Researcher: The target is an Immunity protein from Bacteria.
Target sequence: MDFKRAIAVALENAKELLPGAKEFTLEGAIIADSNYEITLSYYLTGANPLELPDENGPGSNLFKLAKIMGTRKEYKIFIVGKTHFEFKGFKAYKEK
Starting antibody, each chain numbered sequentially from its first residue: VH: QVQLQESGPGLVAPSQSLSITCTVSGFSLTDYTVNWVRQPPGKGLEWLGMIDLLDSTEYNSALKSRLSISKDNSKSQVFLKMNSLHTDDTARYYCARGFFNPMGYWGQGTTVTVSS VL: DIVLTQSPASLSASVGETVTITCRASGNIDNVLAWYQQKQGKSPQLLVYYASTLKDGVPSRFSGSGSGTQYSLKINSLQPDDFGSYYCQHASLISTFGGGTKLEIK

This is the structural model for those sequences.
């Protein structure tokens, strides 16, 4: 088993596929069904510039401020083959 | 834009050591793996080794006792050292950027001749 | 370590012909295979990765196929610019290249 190699593959691909993301942090690494599943968290820099500044519903000023600050932490599970360390993609992180 | 440029000694005597520098631009060595590949005159490509974004190295198993790869992230430089040179080590030496599988960006290569 | 055997080692063909180059792996590589083109005096250029995915900008007359241990690169309607050498490559913990195929104009 070579988790360090799988983590390197996941990070390299994450940085290429998510160019606006910063501060990648390793949250977990397991083996499932002949794959490494590498969970990374990261922050998105800036609000999506295509998102409308006006939101629906009450409390929109506080919501707008959070989006303007651009601090959103996301999680994804990156799938790396166990045998050849090939990058297979990523999937949504599901909390338990 | 992504660029890689190799710089080496040109001519080296047998039994000496080879040192080649790959200088990169348009990306950070903390984000990508860099590979070393050589090509003897008129022959095919031979992978030598790599250093990844986490500073881990891997080497061609036939050559690993003579190879050392290191880098300086702040200078955007990757280094190849090969000891105990033979005339068979005469080749064009490339550095190439790739994440595991494709090497999508290559330097122009530098020719090293090992001769008395 | 995986060994890649390319065939043929060389071949001659005319502009407009279709050619196929093969790469056999010593063990299953699960489509983790790339193809490179190298024109004389130039650095290699990536054409295909993951056995069948064309790199952006590569003409569609190039196609990769295969699975398991057997892989092929097909070039339809050869153009003058297609002559040169072709290499397959597999990477996992380490990387290896096939011996190459030299494609010459007839």

Modeller: Every structure and every change in binding discussed here is a computed prediction, and none has been measured.

Researcher: Start with two substitutions in the heavy chain's CDR-H2, D52Q and S56L. One swaps an acid for a neutral amide, the other a small polar residue for a greasy one. What happens?

Modeller: This design scores above the starting one, so both substitutions are carried forward in the working design. Heavy Asp52 formed a salt bridge with the target's Arg5; Gln52 keeps a hydrogen bond to it. Heavy Ser56 made only slight contact with target Lys4 and Arg5, whereas Leu56 lies firmly against both. The added bulk at 56 probably helps, but the two changes came together and can't be credited separately.

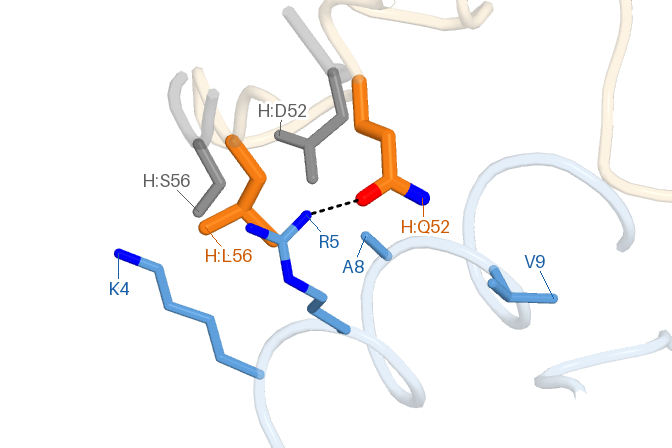
Heavy S56L and D52Q near target Lys4, Arg5, Ala8 and Val9, with old side chains in gray, new ones in orange and target residues in blue. These views use one predicted model apiece and draw its polar contacts as dashes; the text goes by what most predictions agree on, which may be fewer bonds.

Researcher: Now the light chain. In CDR-L3, L93E replaces a greasy side chain with an acid. Does it help to have a negative charge there?

Modeller: No, predicted affinity falls steeply, and the working design keeps Leu93. That leucine rests against the target's Arg5 and Phe85. An acid might be expected to suit Arg5, but the model finds no dependable placement for Glu93. A likely reason is that a charged side chain is a poor partner for the aromatic ring of Phe85. This is a single substitution, so the loss belongs to it alone.

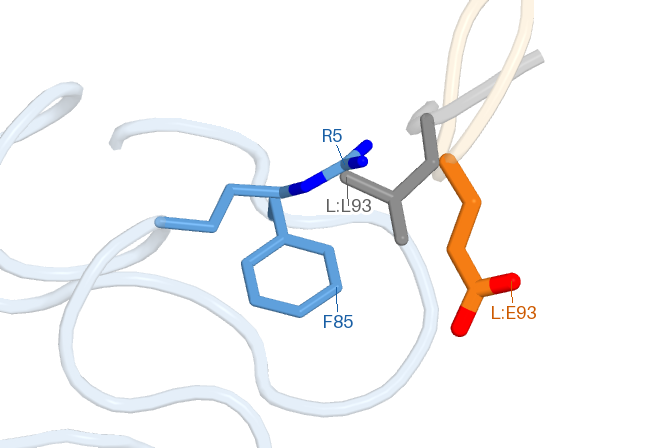
Light L93E beside target Arg5 and Phe85.

Researcher: Back to the heavy chain, with T33Q in CDR-H1 and F99Y in CDR-H3. How does that pair fare?

Modeller: It scores far below the working design, which stays unchanged. Heavy Thr33 hydrogen-bonds to the target's Glu12 through both its backbone and its side chain, and heavy Phe99 lies against Asn13 and Glu16. Neither new residue can be placed with confidence. Glutamine is much larger than threonine and may not fit where Thr33 sits, though the pair doesn't show which substitution does the damage.

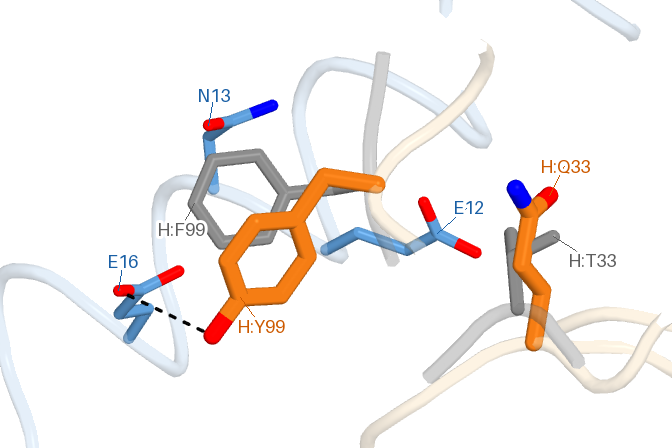
Heavy F99Y and T33Q near target Glu12, Asn13 and Glu16.

Researcher: What about three at once: Y32W in CDR-H1 and G98L in CDR-H3 of the heavy chain, with L93F in CDR-L3 of the light chain? All three add greasy bulk.

Modeller: Together they are expected to hurt badly, and none is kept. Heavy Tyr32 touches target Glu12 and hydrogen-bonds to Glu16; Trp32 touches both but loses that bond. Heavy Leu98 makes no more than the slight contact with Glu12 that Gly98 made, and light Phe93 still covers Arg5 and Phe85. Elsewhere, heavy Gln52 and the backbone of heavy Thr57 lose their hydrogen bonds to Arg5. One plausible factor is that greasy bulk does little for acids such as Glu12 and Glu16.

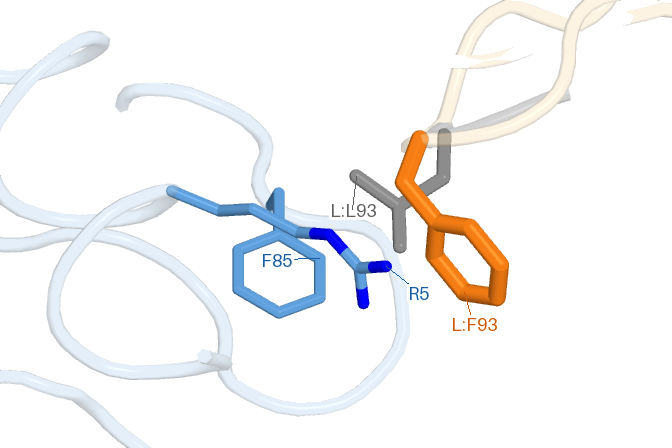
Light L93F over target Arg5 and Phe85.

Researcher: Take heavy position 98 alone, then, with G98T. It puts a small polar side chain in CDR-H3 where there was none.

Modeller: Predicted binding is stronger, and Thr98 joins the working design. Gly98 only grazed target Glu12, while Thr98 hydrogen-bonds to it, which is probably why the design gains: a polar side chain suits an acid. There are shifts nearby too. Heavy Phe100 moves from Val9 and Phe85 to Glu16, and heavy Leu53 and Glu58 gain contact with Ala8 and Arg5 respectively.

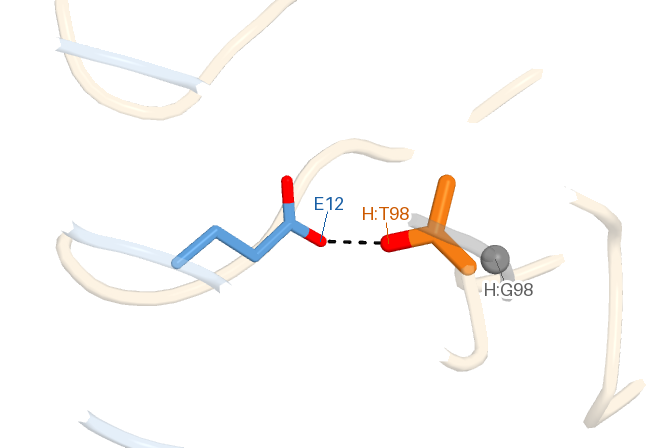
Heavy G98T facing target Glu12.

Researcher: Two conservative-looking changes in heavy CDR-H2 come next, L53M and T57V. Are they tolerated?

Modeller: They are not; the design scores far below the working one, and both are dropped. Heavy Leu53 covers target Ala8, Leu11 and Glu12. Met53 keeps the first two but loses Glu12. At 57, the threonine's backbone hydrogen bond to Arg5 disappears, leaving Val57 with a slight touch. Losing that bond may contribute, but these modest changes don't fully explain so large a drop, nor show which substitution matters more.

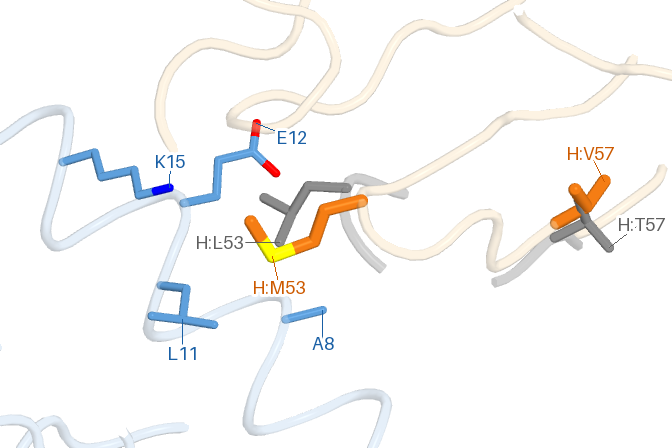
Heavy L53M and T57V, with target Ala8, Leu11, Glu12 and Lys15.

Researcher: How about D31K in heavy CDR-H1, L56W in heavy CDR-H2 and L93M in light CDR-L3?

Modeller: Predicted affinity falls sharply, and the working design is left as it was. Heavy Asp31 forms a salt bridge with the target's Lys15, heavy Leu56 lies on Lys4 and Arg5, and light Leu93 on Arg5 and Phe85. The model can't settle any of the three replacements. The clearest suspect is Lys31, which would set a positive charge against Lys15, but the other two can't be cleared.

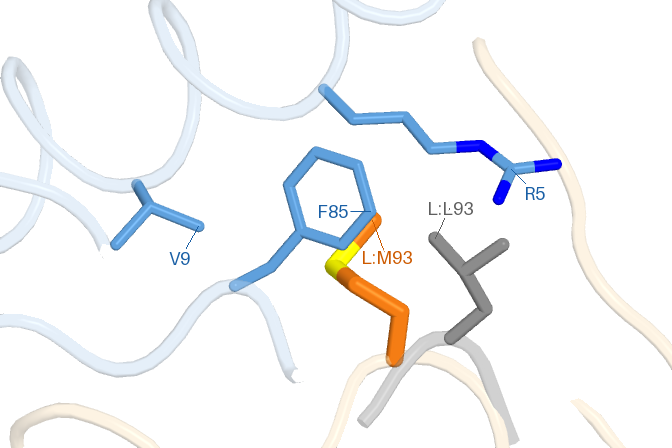
Light L93M near target Arg5, Val9 and Phe85.

Researcher: Consider T33N in heavy CDR-H1 with L53A in heavy CDR-H2. One side chain grows, the other shrinks.

Modeller: That pair is also expected to hurt a great deal, so Thr33 and Leu53 remain. Thr33 supplies the two hydrogen bonds to target Glu12, and Leu53 covers Ala8, Leu11 and Glu12. Neither Asn33 nor Ala53 has a reliable modelled position. Alanine is probably too small to cover what leucine covers, although the share of the loss due to each substitution is unknown.

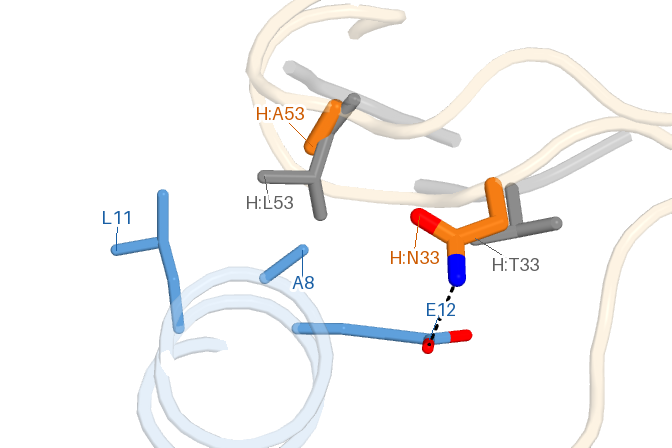
Heavy T33N and L53A near target Ala8, Leu11 and Glu12.

Researcher: And if heavy position 31 loses its charge while 53 gains one, with D31T and L53K?

Modeller: Predicted binding is far weaker, and neither change is carried forward. Asp31 has its salt bridge with target Lys15, and Leu53 its greasy contact with Ala8 and Leu11, beside Glu12. The new side chains have no trustworthy placement. Threonine is neutral and can't replace the salt bridge, which likely costs something; Lys53 may cost more, but the pair leaves that open.

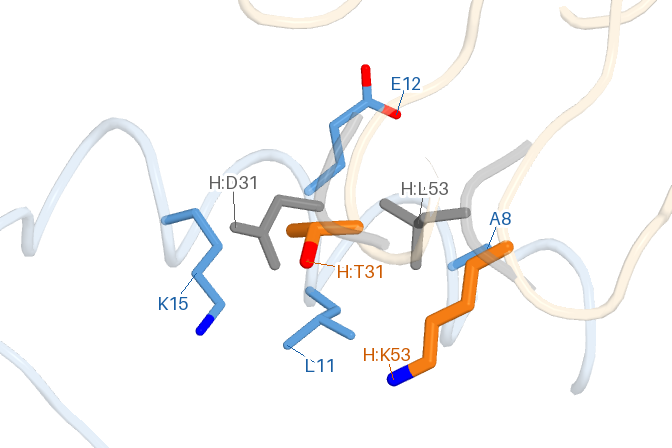
Heavy L53K and D31T, with target Ala8, Leu11, Glu12 and Lys15.

Researcher: Next is a spread-out set: L56V in heavy CDR-H2, R97Q in heavy CDR-H3 and Y50W in light CDR-L2.

Modeller: The set scores far below the working design, which doesn't change. Heavy Leu56 lies along target Lys4 and Arg5, heavy Arg97 forms a salt bridge with Glu16, and the side chain of light Tyr50 hydrogen-bonds to the backbone of Phe87. None of the replacements is placed with confidence. Glutamine has no charge to pair with Glu16, a likely part of the loss, but three changes at once hide their separate effects.

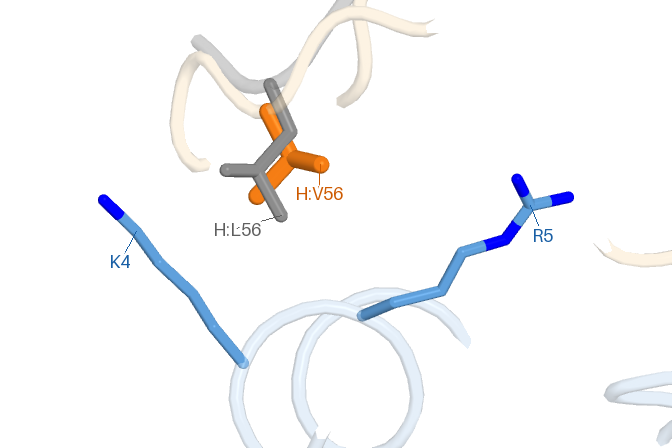
Heavy L56V beside target Lys4 and Arg5.

Researcher: What does D55G do by itself? It removes an acidic side chain from heavy CDR-H2.

Modeller: It scores below the working design, though not drastically, so Asp55 stays. Neither Asp55 nor Gly55 has a lasting contact with the target. Elsewhere the changes are mixed: heavy Asn101 gains contact with Glu86 and a hydrogen bond to the backbone of Phe87, light Ser92 gains one to the backbone of His84, and heavy Gln52 loses its bond to Arg5. The contacts don't explain the result.

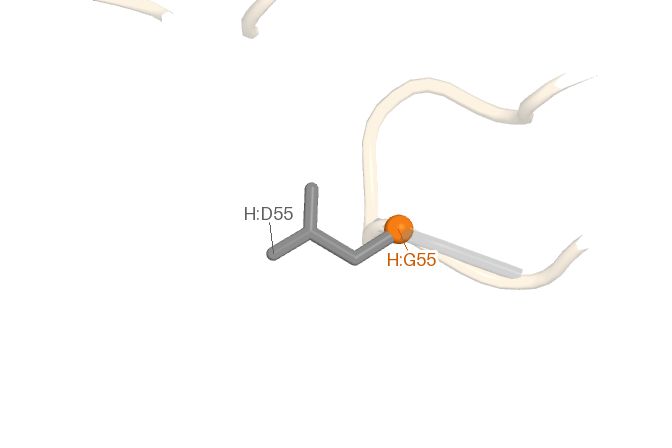
Heavy D55G, with no target residue close enough to be drawn.

Researcher: Try L56D in heavy CDR-H2 with Y50F in light CDR-L2. The first adds a charge, the second removes a hydroxyl.

Modeller: Predicted affinity is essentially unchanged, so the working design keeps Leu56 and Tyr50. Heavy Asp56 forms salt bridges with target Lys4 and Arg5, at the price of sitting near the like-charged Asp2. Light Phe50 loses Tyr50's hydrogen bond to the backbone of Phe87 and only brushes Glu86. A gain at one position may be cancelling a loss at the other, but this pair can't prove it.

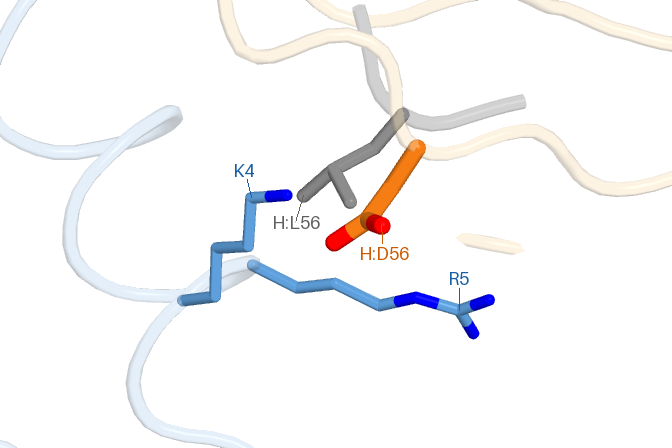
Heavy L56D near target Lys4 and Arg5.

Researcher: Now F99L and P102A in heavy CDR-H3, along with I29V in light CDR-L1. All three trim the side chain.

Modeller: This design scores above the working one, and all three substitutions are kept. Their own contacts hardly change: heavy Leu99 still lies against target Glu16, as Phe99 did, position 102 has no steady contact either way, and light Val29 touches His84 as lightly as Ile29. The visible gain is at heavy Asn101, whose side chain now hydrogen-bonds to the backbone of Phe85 and Phe87, while heavy Gln52 loses its bond to Arg5. Smaller neighbors may give Asn101 room, but that is a guess, and no single substitution earns the credit.

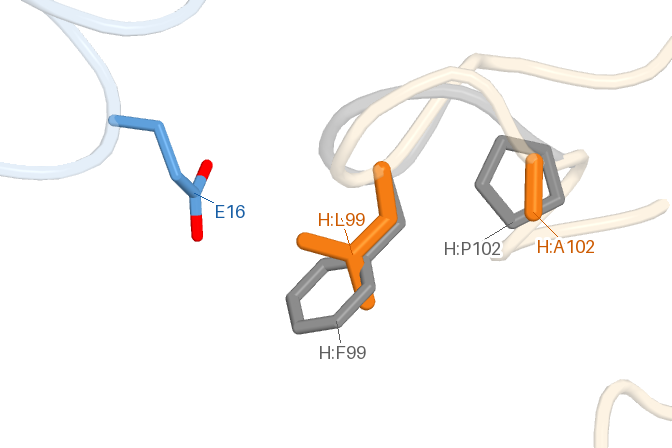
Heavy F99L and P102A near target Glu16.

Researcher: What if two charges go into the heavy chain, Y32R in CDR-H1 and L56D in CDR-H2?

Modeller: Predicted binding is stronger again, and both join the working design. Tyr32 touched target Glu12 and Glu16 and hydrogen-bonded to the latter; Arg32 forms a salt bridge with Glu16 and also lies against Lys15. Asp56 replaces leucine's greasy contact with salt bridges to Lys4 and Arg5. Gln52 now hydrogen-bonds to the backbone of Arg5 as well. Pairing opposite charges is the likely reason, though the split between the two positions is unknown.

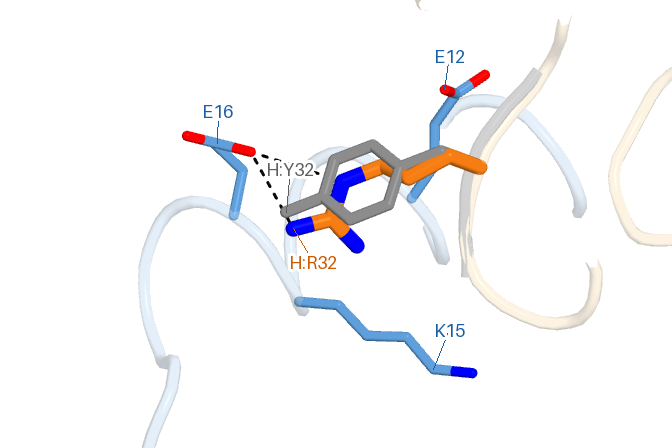
Heavy Y32R among target Glu12, Lys15 and Glu16.

Researcher: And D31G in heavy CDR-H1 with S92H in light CDR-L3?

Modeller: The pair is expected to hurt severely, and the working design keeps Asp31 and Ser92. Gly31 loses the salt bridge with target Lys15 and leaves only faint contacts. Heavy Arg32 then sits near Lys15, like charge to like, without its former contact with Glu16. Light His92 still touches His84 but gives up Ser92's side-chain bond to that residue's backbone, gaining a backbone bond to Arg5. Losing the acid beside Lys15 probably matters, but His92 may share the blame.

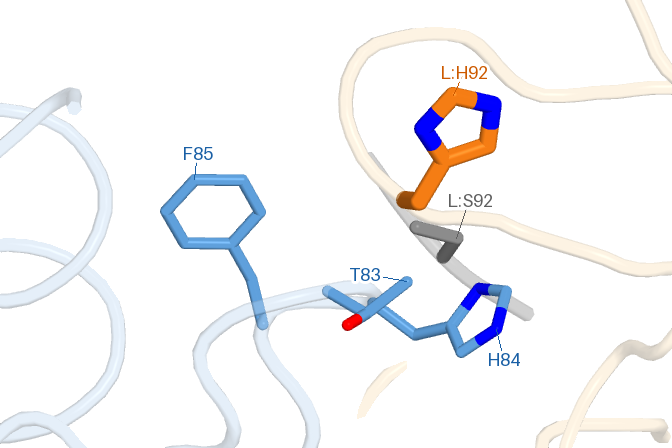
Light S92H near target Thr83, His84 and Phe85.

Researcher: Finally, D56N in heavy CDR-H2 and N101S in heavy CDR-H3. Both keep a polar side chain.

Modeller: The design scores below the working one, a plain loss but not a large one, and neither is kept. Asn56 has no charge, so the salt bridges to target Lys4 and Arg5 go, leaving slight contact. Ser101 loses Asn101's bonds to the backbone of Phe85 and Phe87. Heavy Gln52 and Thr57 also lose their bonds to Arg5. The missing charge at 56 is a likely cause, but position 101 changed too.

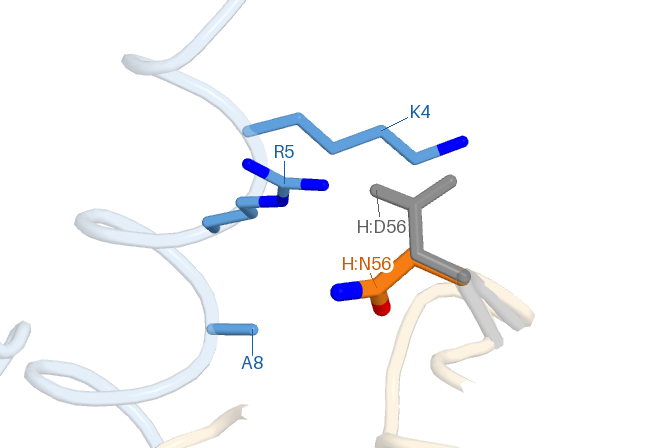
Heavy D56N near target Lys4, Arg5 and Ala8.

Researcher: Which design is the overall best?

Modeller: It is the one completed by Y32R and L56D. Relative to the start, its heavy chain carries Y32R, D52Q, S56D, G98T, F99L and P102A, and its light chain I29V. Its predicted binding is far stronger than the starting design's.
Best design: VH: QVQLQESGPGLVAPSQSLSITCTVSGFSLTDRTVNWVRQPPGKGLEWLGMIQLLDDTEYNSALKSRLSISKDNSKSQVFLKMNSLHTDDTARYYCARTLFNAMGYWGQGTTVTVSS VL: DIVLTQSPASLSASVGETVTITCRASGNVDNVLAWYQQKQGKSPQLLVYYASTLKDGVPSRFSGSGSGTQYSLKINSLQPDDFGSYYCQHASLISTFGGGTKLEIK

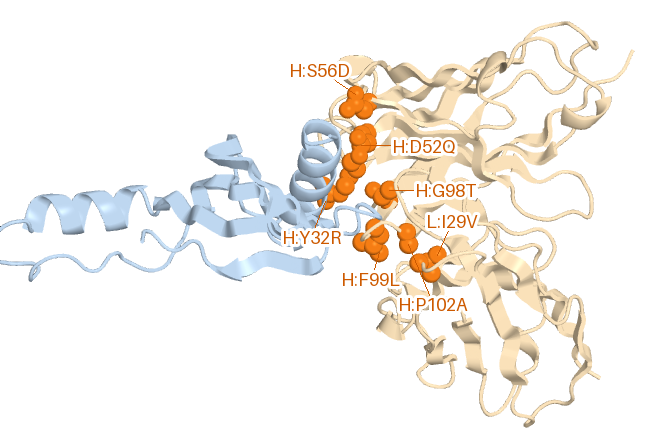
The whole final complex, with the target in pale blue, the binder in pale orange and the side chains that differ from the start as orange spheres.

Researcher: So what does this target want from a binder?

Modeller: The predictions favor matching the charges along its helix. Near Lys4 and Arg5, they favor acids at heavy 56 and 58; Asp56 does well beside Arg32, and the neutral Asn56 comes with a loss. Near Lys15, heavy 31 should stay acidic: lysine, threonine and glycine all appear in much weaker designs, though always with other changes. Near Glu12 and Glu16, the favored residues are arginine at heavy 32 and 97, and small, polar threonine at 33 and 98. Only G98T was tested alone.

Between those charges, heavy Leu53 and Leu54 cover Ala8 and its neighbors. Methionine, alanine and lysine at 53 all accompany large losses, so leucine is the safer choice.

On the loop from Thr83 to Phe87, light 93 favors leucine against Arg5 and Phe85. Glutamate there is clearly predicted to hurt; phenylalanine and methionine failed only in company. Heavy Asn101 and light Tyr50 and Ser92 offer polar side chains to the loop's backbone and seem worth keeping, with less certainty.

What to avoid is like charge beside Lys15, an acid against Phe85, and greasy bulk facing the glutamates. Heavy Asp55 deserves caution too: replacing it with glycine is predicted to weaken binding, even though it has no steady contact with the target.